A largely helical protein surface that mixes hydrophobic and charged groups poses a double problem: a binder must cover the nonpolar patches while finding partners for the polar groups it screens from water. The site here, on an ArsR family transcriptional regulator from a Candidatus Bathyarchaeota archaeon, was of this kind, and the binder was a 116-residue nanobody.

Target sequence: MNKLQEEDVLISIEDILSSRGRVRILKLLLEQEELNISAIMHKCALNYSAVVYHLGKLVEAGLVKEKRFGKIRIFKIDKNNPVNILLSRVFESLNRIDSSEYKVNDRY

Starting nanobody: QVQLVESGGGLVQPGGRLRLSCAASGFTSNSYLMQWYRQSPGTERELVAAIYQSVDFIDYGDSVKGRFTISRDNAKTTVYLEMNSLKPEDTATYYCSAMEDSGEYWGRGTQVTVSS

Predicted structure:
């Protein structure tokens, strides 16, 4: 039984965003909402220990929750966490900028 | 600065039990993963169990699930591995490991030998 302790947990965005691997996992979960560990390992090209560590940190921060269905472990974005809402908007906006005509390259 | 010290290894008969301990120091918070790995001569290192220190986030290797239990003390300075129903195949050097953003840390290991 996990209790939500948002008032006792200080979310450090610098800590969350300080690892490329963790940002990749968070972005993936914001896009696909929920995945198991094997799918995260494959899609992010990370080994088991790295994925478990990063998921632990995301769960600690209140951004991700673990759901269990018997032996199946699913990790899900917490849609009601305002940090996730803001991060989702940031990633969506950056995707639009990457697709924009003002993005500079040699062929432009 | 980070130090991990294992203890509790030894010689035990098949079917027996042991409790390994890993004393951790030098961490500034509980935002890290603790793991037990084991290695027999001529084999690759194998995950045994993992626990994230600040939340209830635990996993086990398939070969030990149901027989081994990982836990921590209330102060979160010591991680334990309770090993039950030990088999000769469990004979290995058991290593405590920690992972955080700054890197991965390893203890020196403790020997567990399951033999009659």
């Amino acid at each position: 039984m996990n209790k939500l302790q948002e008032e006792d947990v200080l979310i450090s965005i610098e800590d969350i965003l300080s690892s490329r691997g963790r940002v990749r996992i968070l972005k993936l979960l914001l896009e696909q909402e929920e995945l198991n560990i094997s799918a995260i390992m494959h899609k992010c090209a990370l080994n088991y220990s790295a994925v478990v560590y990063h998921l632990g940190k995301l769960v600690e921060a209140g951004l991700v929750k673990e759901k269990r269905f018997g032996k199946i472990r699913i990790f899900k974005i917490d849609k009601n966490n305002p940090v996730n809402i803001l991060l989702s908007r940031v990633f969506e906006s950056l995707n639009r900028i990457d697709s924009s005509e003002y993005k500079v390259n040699d062929r432009y | 600065q980070v130090q991990l010290v294992e203890s509790g290894g030894g010689l035990v008969q098949p079917g027996g039990r042991l409790r390994l301990s890993c004393a951790a120091s030098g961490f500034t918070s509980n935002s890290y993963l603790m793991q037990w790995y084991r290695q027999s001569p001529g084999t690759e290192r194998e995950l045994v169990a993992a626990i994230y220190q600040s939340v209830d986030f635990i996993d086990y290797g398939d070969s030990v699930k149901g027989r081994f239990t990982i836990s921590r003390d209330n102060a979160k300075t010591t991680v334990y591995l309770e090993m039950n129903s030990l088999k000769p195949e469990d004979t290995a050097t058991y290593y405590c490991s920690a992972m955080e953003d700054s890197g991965e840390y390893w203890g020196r290991g403790t020997q567990v030998t399951v033999s009659s």

The binding verdicts below rested on computed assessments of predicted structures, with nothing measured. Residues are numbered sequentially along each chain, not by an antibody scheme. All mutations were in the nanobody, each made on the best design so far, called the template.

The first design carried Ser31Tyr in CDR1, where the serine hydrogen-bonded to target Glu60. At a first pass, the prediction was that this hurt binding badly. No reliable placement on the target emerged, perhaps because a bulky ring could not fit where the small hydroxyl had.

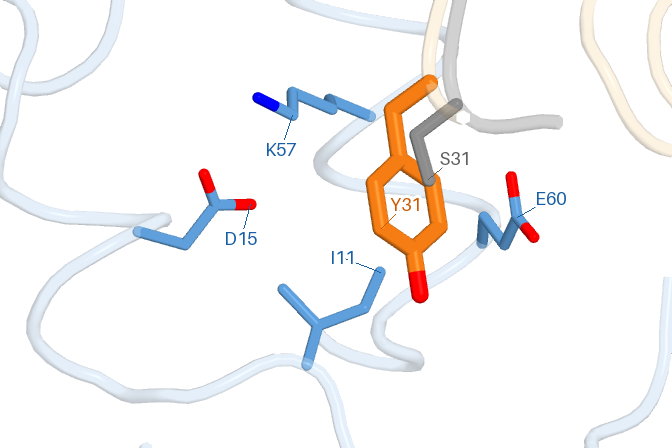
Ser31Tyr near target Lys57 and Glu60, with the old side chain gray, the new one orange and target residues blue. Only one of the repeated predictions is pictured each time, with dashes for its possible hydrogen bonds; the text counts only contacts that most of the models share.

Tyr52Gln replaced a CDR2 ring that lay against target Tyr53, Gly56, Lys57 and Glu60 and hydrogen-bonded to that glutamate. Predicted binding worsened sharply, and the geometry of the complex became uncertain. Glycine leaves room on a helix for a flat ring, and glutamine probably covered that space poorly.

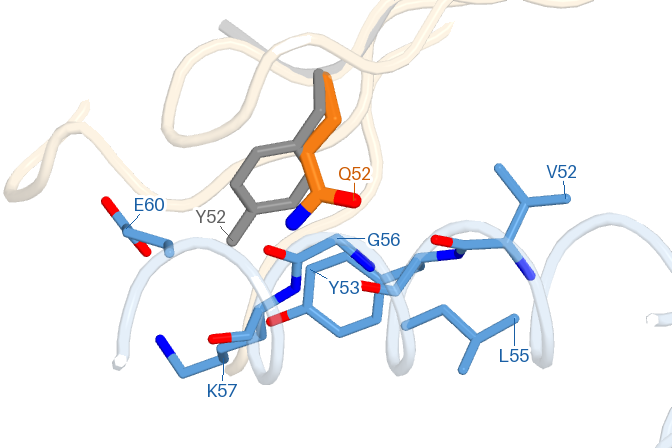
Tyr52Gln overlaid on the earlier pose, by target Tyr53, Gly56, Lys57 and Glu60.

Phe57Leu altered another CDR2 ring, which touched target Val52, Leu55, Gly56 and Phe75. Versus the template, this design was predicted to bind far worse. It could not be positioned with confidence. Leucine is hydrophobic too, so its shorter, branched shape was the likely trouble.

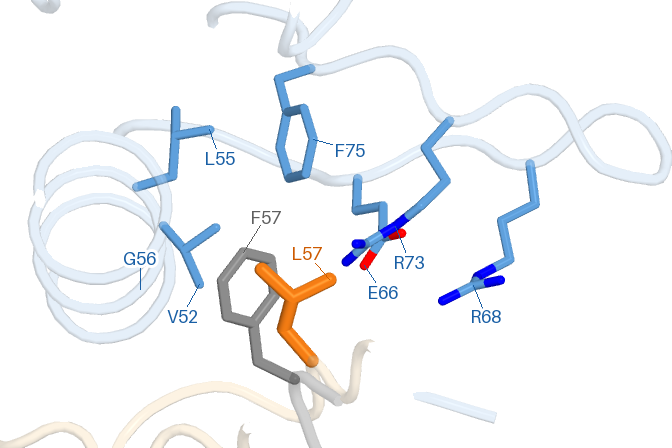
Phe57Leu overlaid on the earlier pose, by target Val52, Leu55, Gly56 and Phe75.

Glu100Val removed a CDR3 charge that rested against target Tyr53. Computed affinity turned out essentially unchanged, and the template stayed. Valine only grazed the tyrosine, suggesting that the glutamate's contact brought little net benefit.

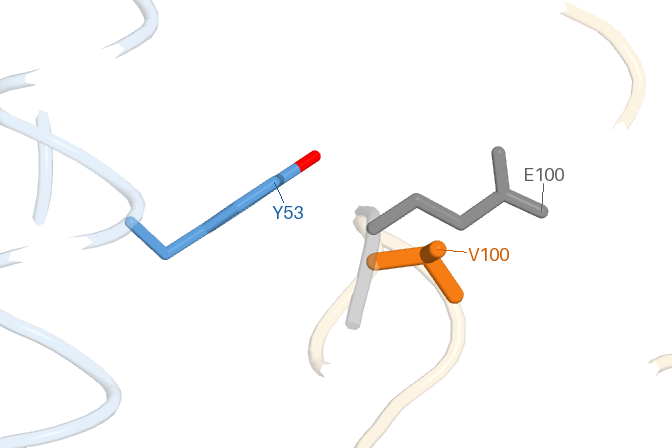
Glu100Val beside target Tyr53.

Gln35His changed a CDR1 residue that hydrogen-bonded to target Ser49. There was reason to expect weaker binding. The model gave no dependable new contacts, but histidine's rigid ring may have been unable to put a polar atom where the flexible glutamine did.

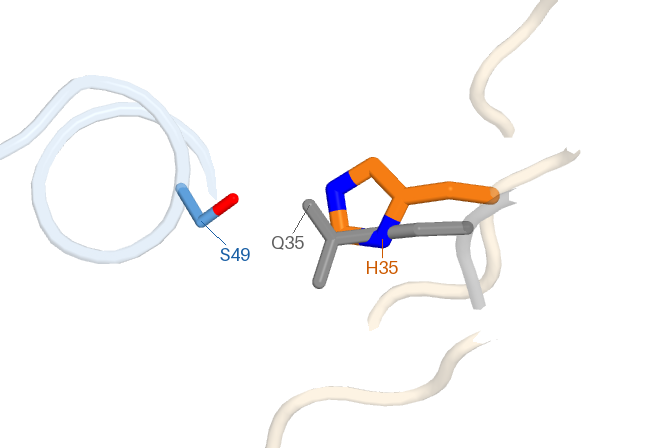
Gln35His beside target Ser49.

Glu100Arg reversed the charge of the CDR3 residue lying against target Tyr53. With this mutation, affinity was predicted to increase, and the design became the template. Arginine only brushed the tyrosine, while the backbone of binder Ile58 gained a hydrogen bond to target Arg73. Since valine had been neutral, adding positive charge may have mattered more than removing the acid, though the local contacts did not explain the gain.

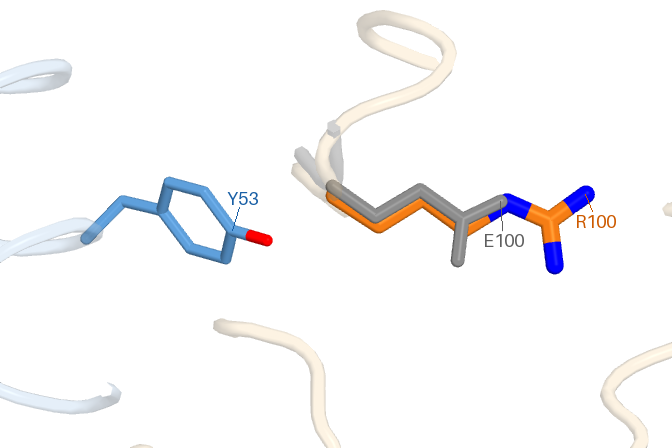
Glu100Arg beside target Tyr53.

Tyr52Asp put an acid in place of the ring covering target Tyr53, Gly56, Lys57 and Glu60. In the model, this seemed to hurt binding severely, and no trustworthy arrangement was found. Like glutamine, aspartate lacks a broad flat face, and it may also have been repelled by target Glu60.

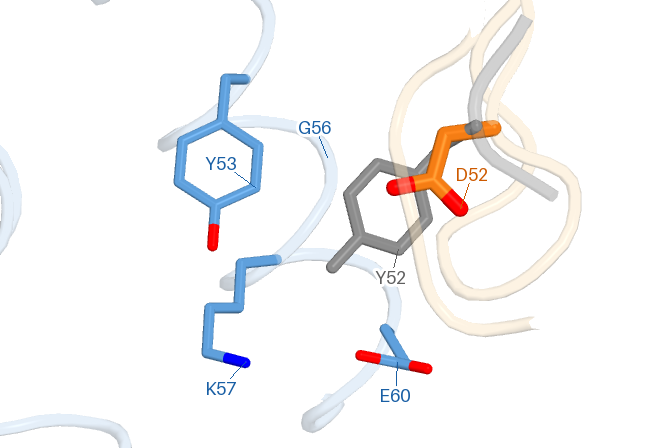
Tyr52Asp overlaid on the earlier pose, by target Tyr53, Gly56, Lys57 and Glu60.

Ser31His exchanged the serine that hydrogen-bonded to target Glu60. Modelled binding worsened greatly, leaving the nanobody's position unresolved. Histidine and tyrosine can both form hydrogen bonds, so their shared result pointed to a limit on size.

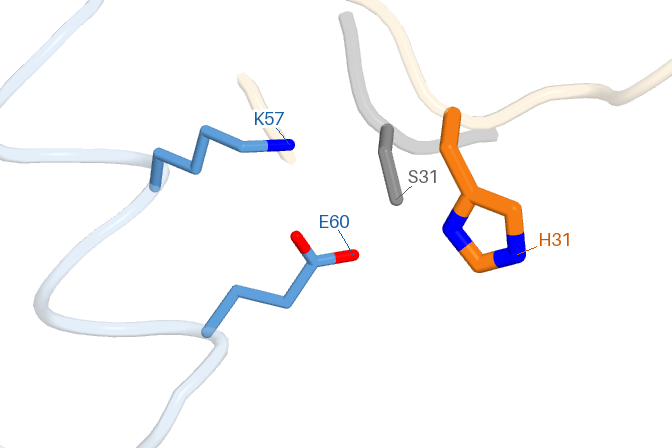
Ser31His overlaid on the earlier pose, by target Lys57 and Glu60.

The next design combined Leu33Ala, Tyr52Trp and Met99Pro. The CDR1 leucine had touched target Val52 and Tyr53, the tyrosine had covered the patch around target Gly56, and the CDR3 methionine had met target Ser49 and Tyr53. Compared with the template, it was predicted to bind far worse, and no credible complex formed. Lost packing, an oversized ring or a constrained loop could each have contributed, but their effects could not be separated.

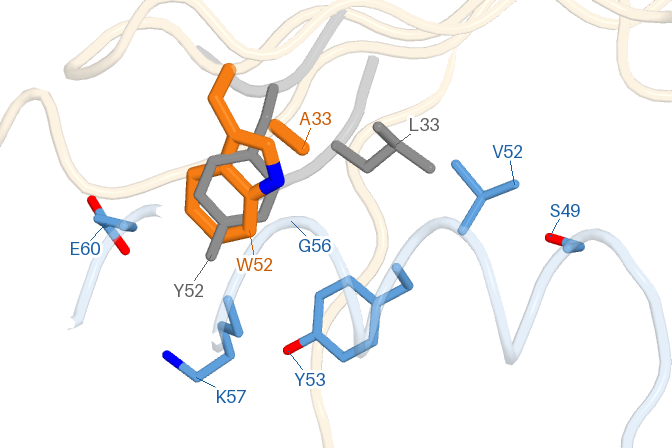
Tyr52Trp and Leu33Ala near target Val52, Tyr53, Gly56 and Lys57.

Tyr52Phe removed just the hydroxyl from the ring over target Tyr53, Gly56, Lys57 and Glu60. Predicted affinity turned out higher, and the mutation joined Glu100Arg in the template. Phenylalanine kept those contacts, binder Ser31 gained a hydrogen bond to target Lys57, and binder Asp59 settled against target Tyr48. The ring was apparently what counted; the hydroxyl, which had no hydrogen bond to the target in the preceding template, may have been costly to bury.

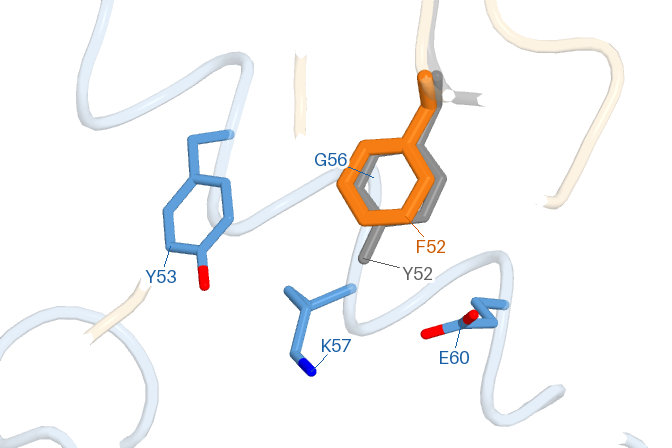
Tyr52Phe among target Tyr53, Gly56, Lys57 and Glu60.

Phe57Tyr added a hydroxyl to the ring touching target Val52, Leu55, Gly56 and Phe75. The calculation gave reason to expect much weaker binding. The nanobody shifted, and the new ring lay against target Tyr48 and Val52. Although some contacts formed elsewhere, binder Leu33, Leu47 and Phe52 lost touch with target Val52, Tyr48 and Lys57, respectively. The hydrophobic patch probably could not accommodate a polar tip.

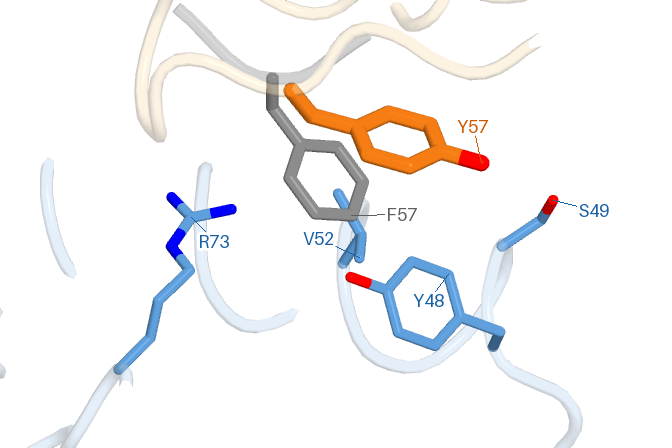
Phe57Tyr by target Tyr48, Ser49, Val52 and Arg73, with the old binder overlaid on the new pose.

Val55Ser replaced a CDR2 side chain that leaned on target Glu60. With serine there, affinity was expected to decrease. The serine made no lasting contact with the target, although binder Arg100 now rested on target Tyr53. Valine's nonpolar bulk had probably supplied useful packing.

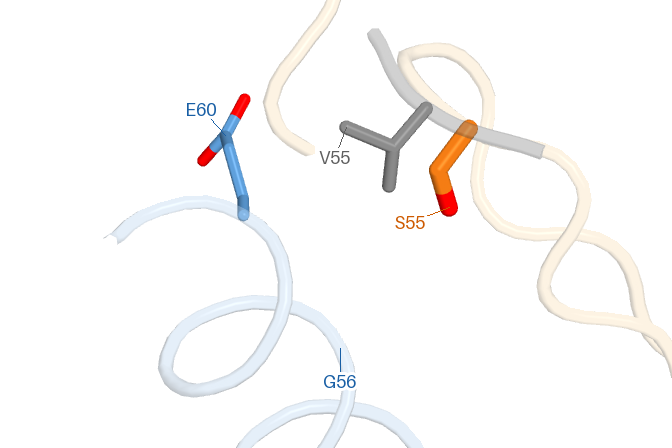
Val55Ser near target Gly56 and Glu60.

Phe57Met put a flexible chain in place of the ring against target Val52, Leu55, Gly56 and Phe75. The mutation seemed neutral for predicted binding and was not adopted. Methionine traded target Val52 for Val59 and kept the rest, while binder Arg100 gained contact with target Tyr53. Long, unbranched and nonpolar, it could presumably follow a surface that leucine and tyrosine fitted poorly.

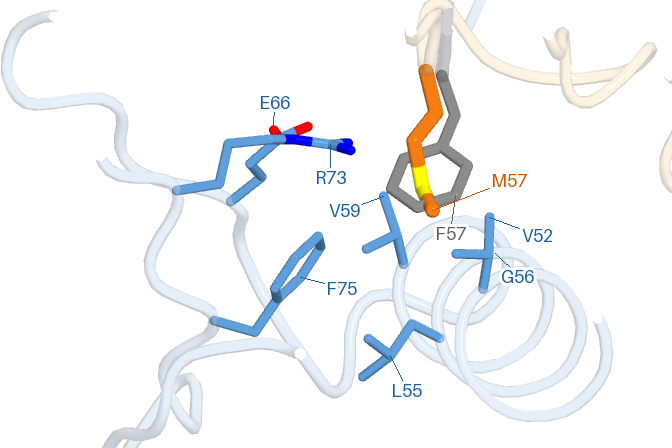
Phe57Met among target Val52, Leu55, Gly56, Val59 and Phe75.

Ser102Asp added a charge at a CDR3 position with no persistent target contact. Computed binding held about level, and the template was retained. The aspartate also stayed clear of the target, which probably explained the tolerance, though the backbone of binder Ile58 gained a hydrogen bond to target Arg68.

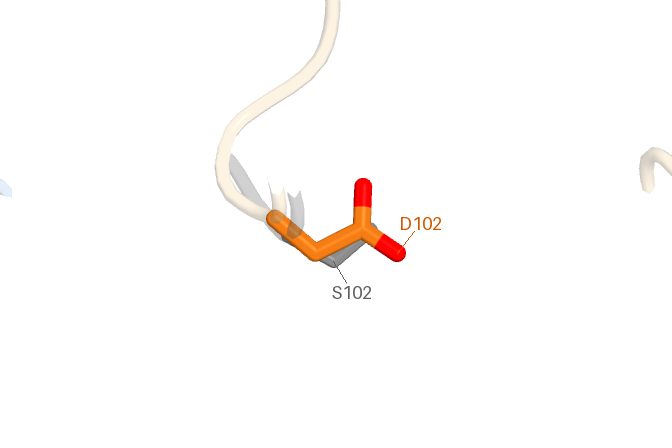
Ser102Asp, with no target residue near enough to draw.

Ser31Asn, Leu33Pro and Phe57Val came together. The serine had hydrogen-bonded to target Lys57 and Glu60, the leucine had touched target Val52 and Tyr53, and the phenylalanine had covered the patch around target Leu55 and Phe75. Against the template, the design was predicted to bind far worse, and its placement was unreliable. Valine may have been too short, proline may have distorted the backbone, or asparagine may have disturbed the hydrogen bonds; none could be singled out.

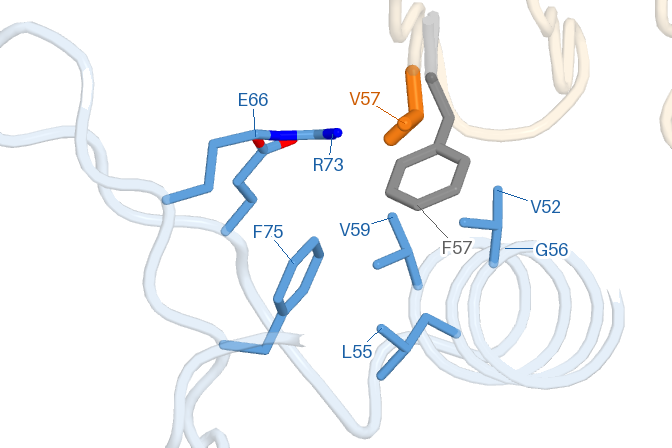
Phe57Val overlaid on the earlier pose, by target Val52, Leu55, Gly56 and Phe75.

Ser54Asp changed a CDR2 serine that touched and hydrogen-bonded to target Glu60. Modelled affinity turned out far lower, with no well-defined complex. The likely cause was that a hydrogen-bond donor had become a negative charge facing another carboxylate.

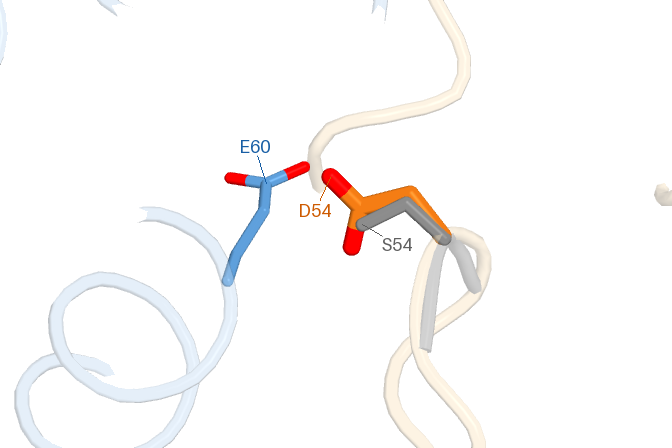
Ser54Asp overlaid on the earlier pose, by target Glu60.

Another design combined Phe57Met, Met99Tyr and Ser102Asp. The phenylalanine had touched target Val52, Leu55, Gly56 and Phe75, the methionine had met target Ser49 and Tyr53, and the serine had no regular target partner. There was reason to expect stronger binding, and all three mutations were carried forward. Binder Met57 lay against target Leu55, Gly56, Val59 and Phe75, binder Tyr99 reached target Ala50 as well as Ser49 and Tyr53, and binder Asp102 remained away from the interface.

Elsewhere, binder Leu33 met target Ser49, binder Arg100 met target Tyr53, and the backbone of binder Ile58 hydrogen-bonded to target Arg68, while binder Asp59 lost its packing against target Tyr48. Because the other two mutations had each been neutral on this template, broader coverage by Tyr99 was a plausible explanation. It was never tested alone, however, so the gain belonged to the combination.

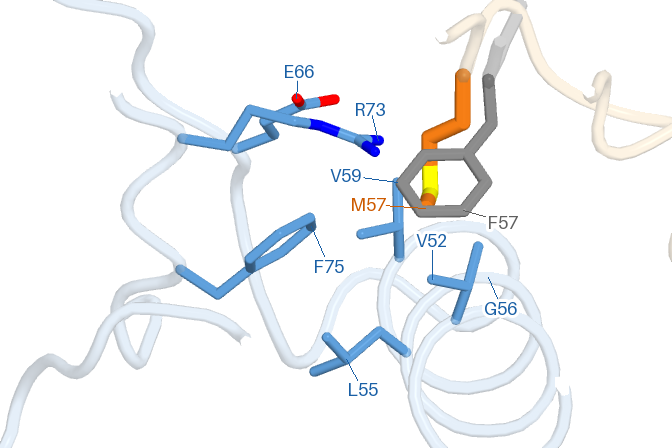
Phe57Met in the combined design, among target Leu55, Gly56, Val59 and Phe75.

That design was the best overall. Carrying Tyr52Phe, Phe57Met, Met99Tyr, Glu100Arg and Ser102Asp, it had a confidently modelled interface and was predicted to bind far better than the starting nanobody.

Final sequence: QVQLVESGGGLVQPGGRLRLSCAASGFTSNSYLMQWYRQSPGTERELVAAIFQSVDMIDYGDSVKGRFTISRDNAKTTVYLEMNSLKPEDTATYYCSAYRDDGEYWGRGTQVTVSS

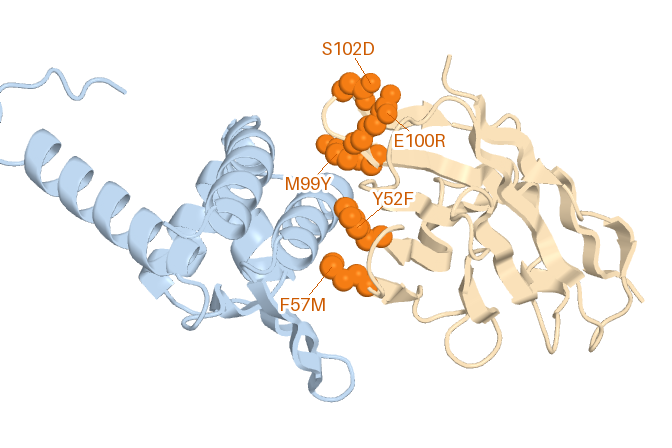
The whole final complex, with the target pale blue, the binder pale orange and side chains that differ from the start as orange spheres.

For this target, the predictions favored closely fitted packing: phenylalanine at binder position 52 over target Gly56, methionine or phenylalanine at 57 against target Leu55 and Phe75, and valine at 55 beside target Glu60. Binder Leu33 and Tyr99 covered target Ser49 and Tyr53 in the best model, and arginine was preferred at binder position 100.

Around this packing, they favored small hydrogen-bonding serines at binder positions 31 and 54, facing target Glu60, and glutamine at 35, facing target Ser49. Binder Asp59 and Asp101 formed salt bridges to target Arg73 and Arg22, respectively, though neither aspartate was varied. The changes to avoid in the binder, as predicted, were rings at 31 or 35, acids near target Glu60, polar replacements at 52 or 55, and a shorter branched chain or an added hydroxyl at 57.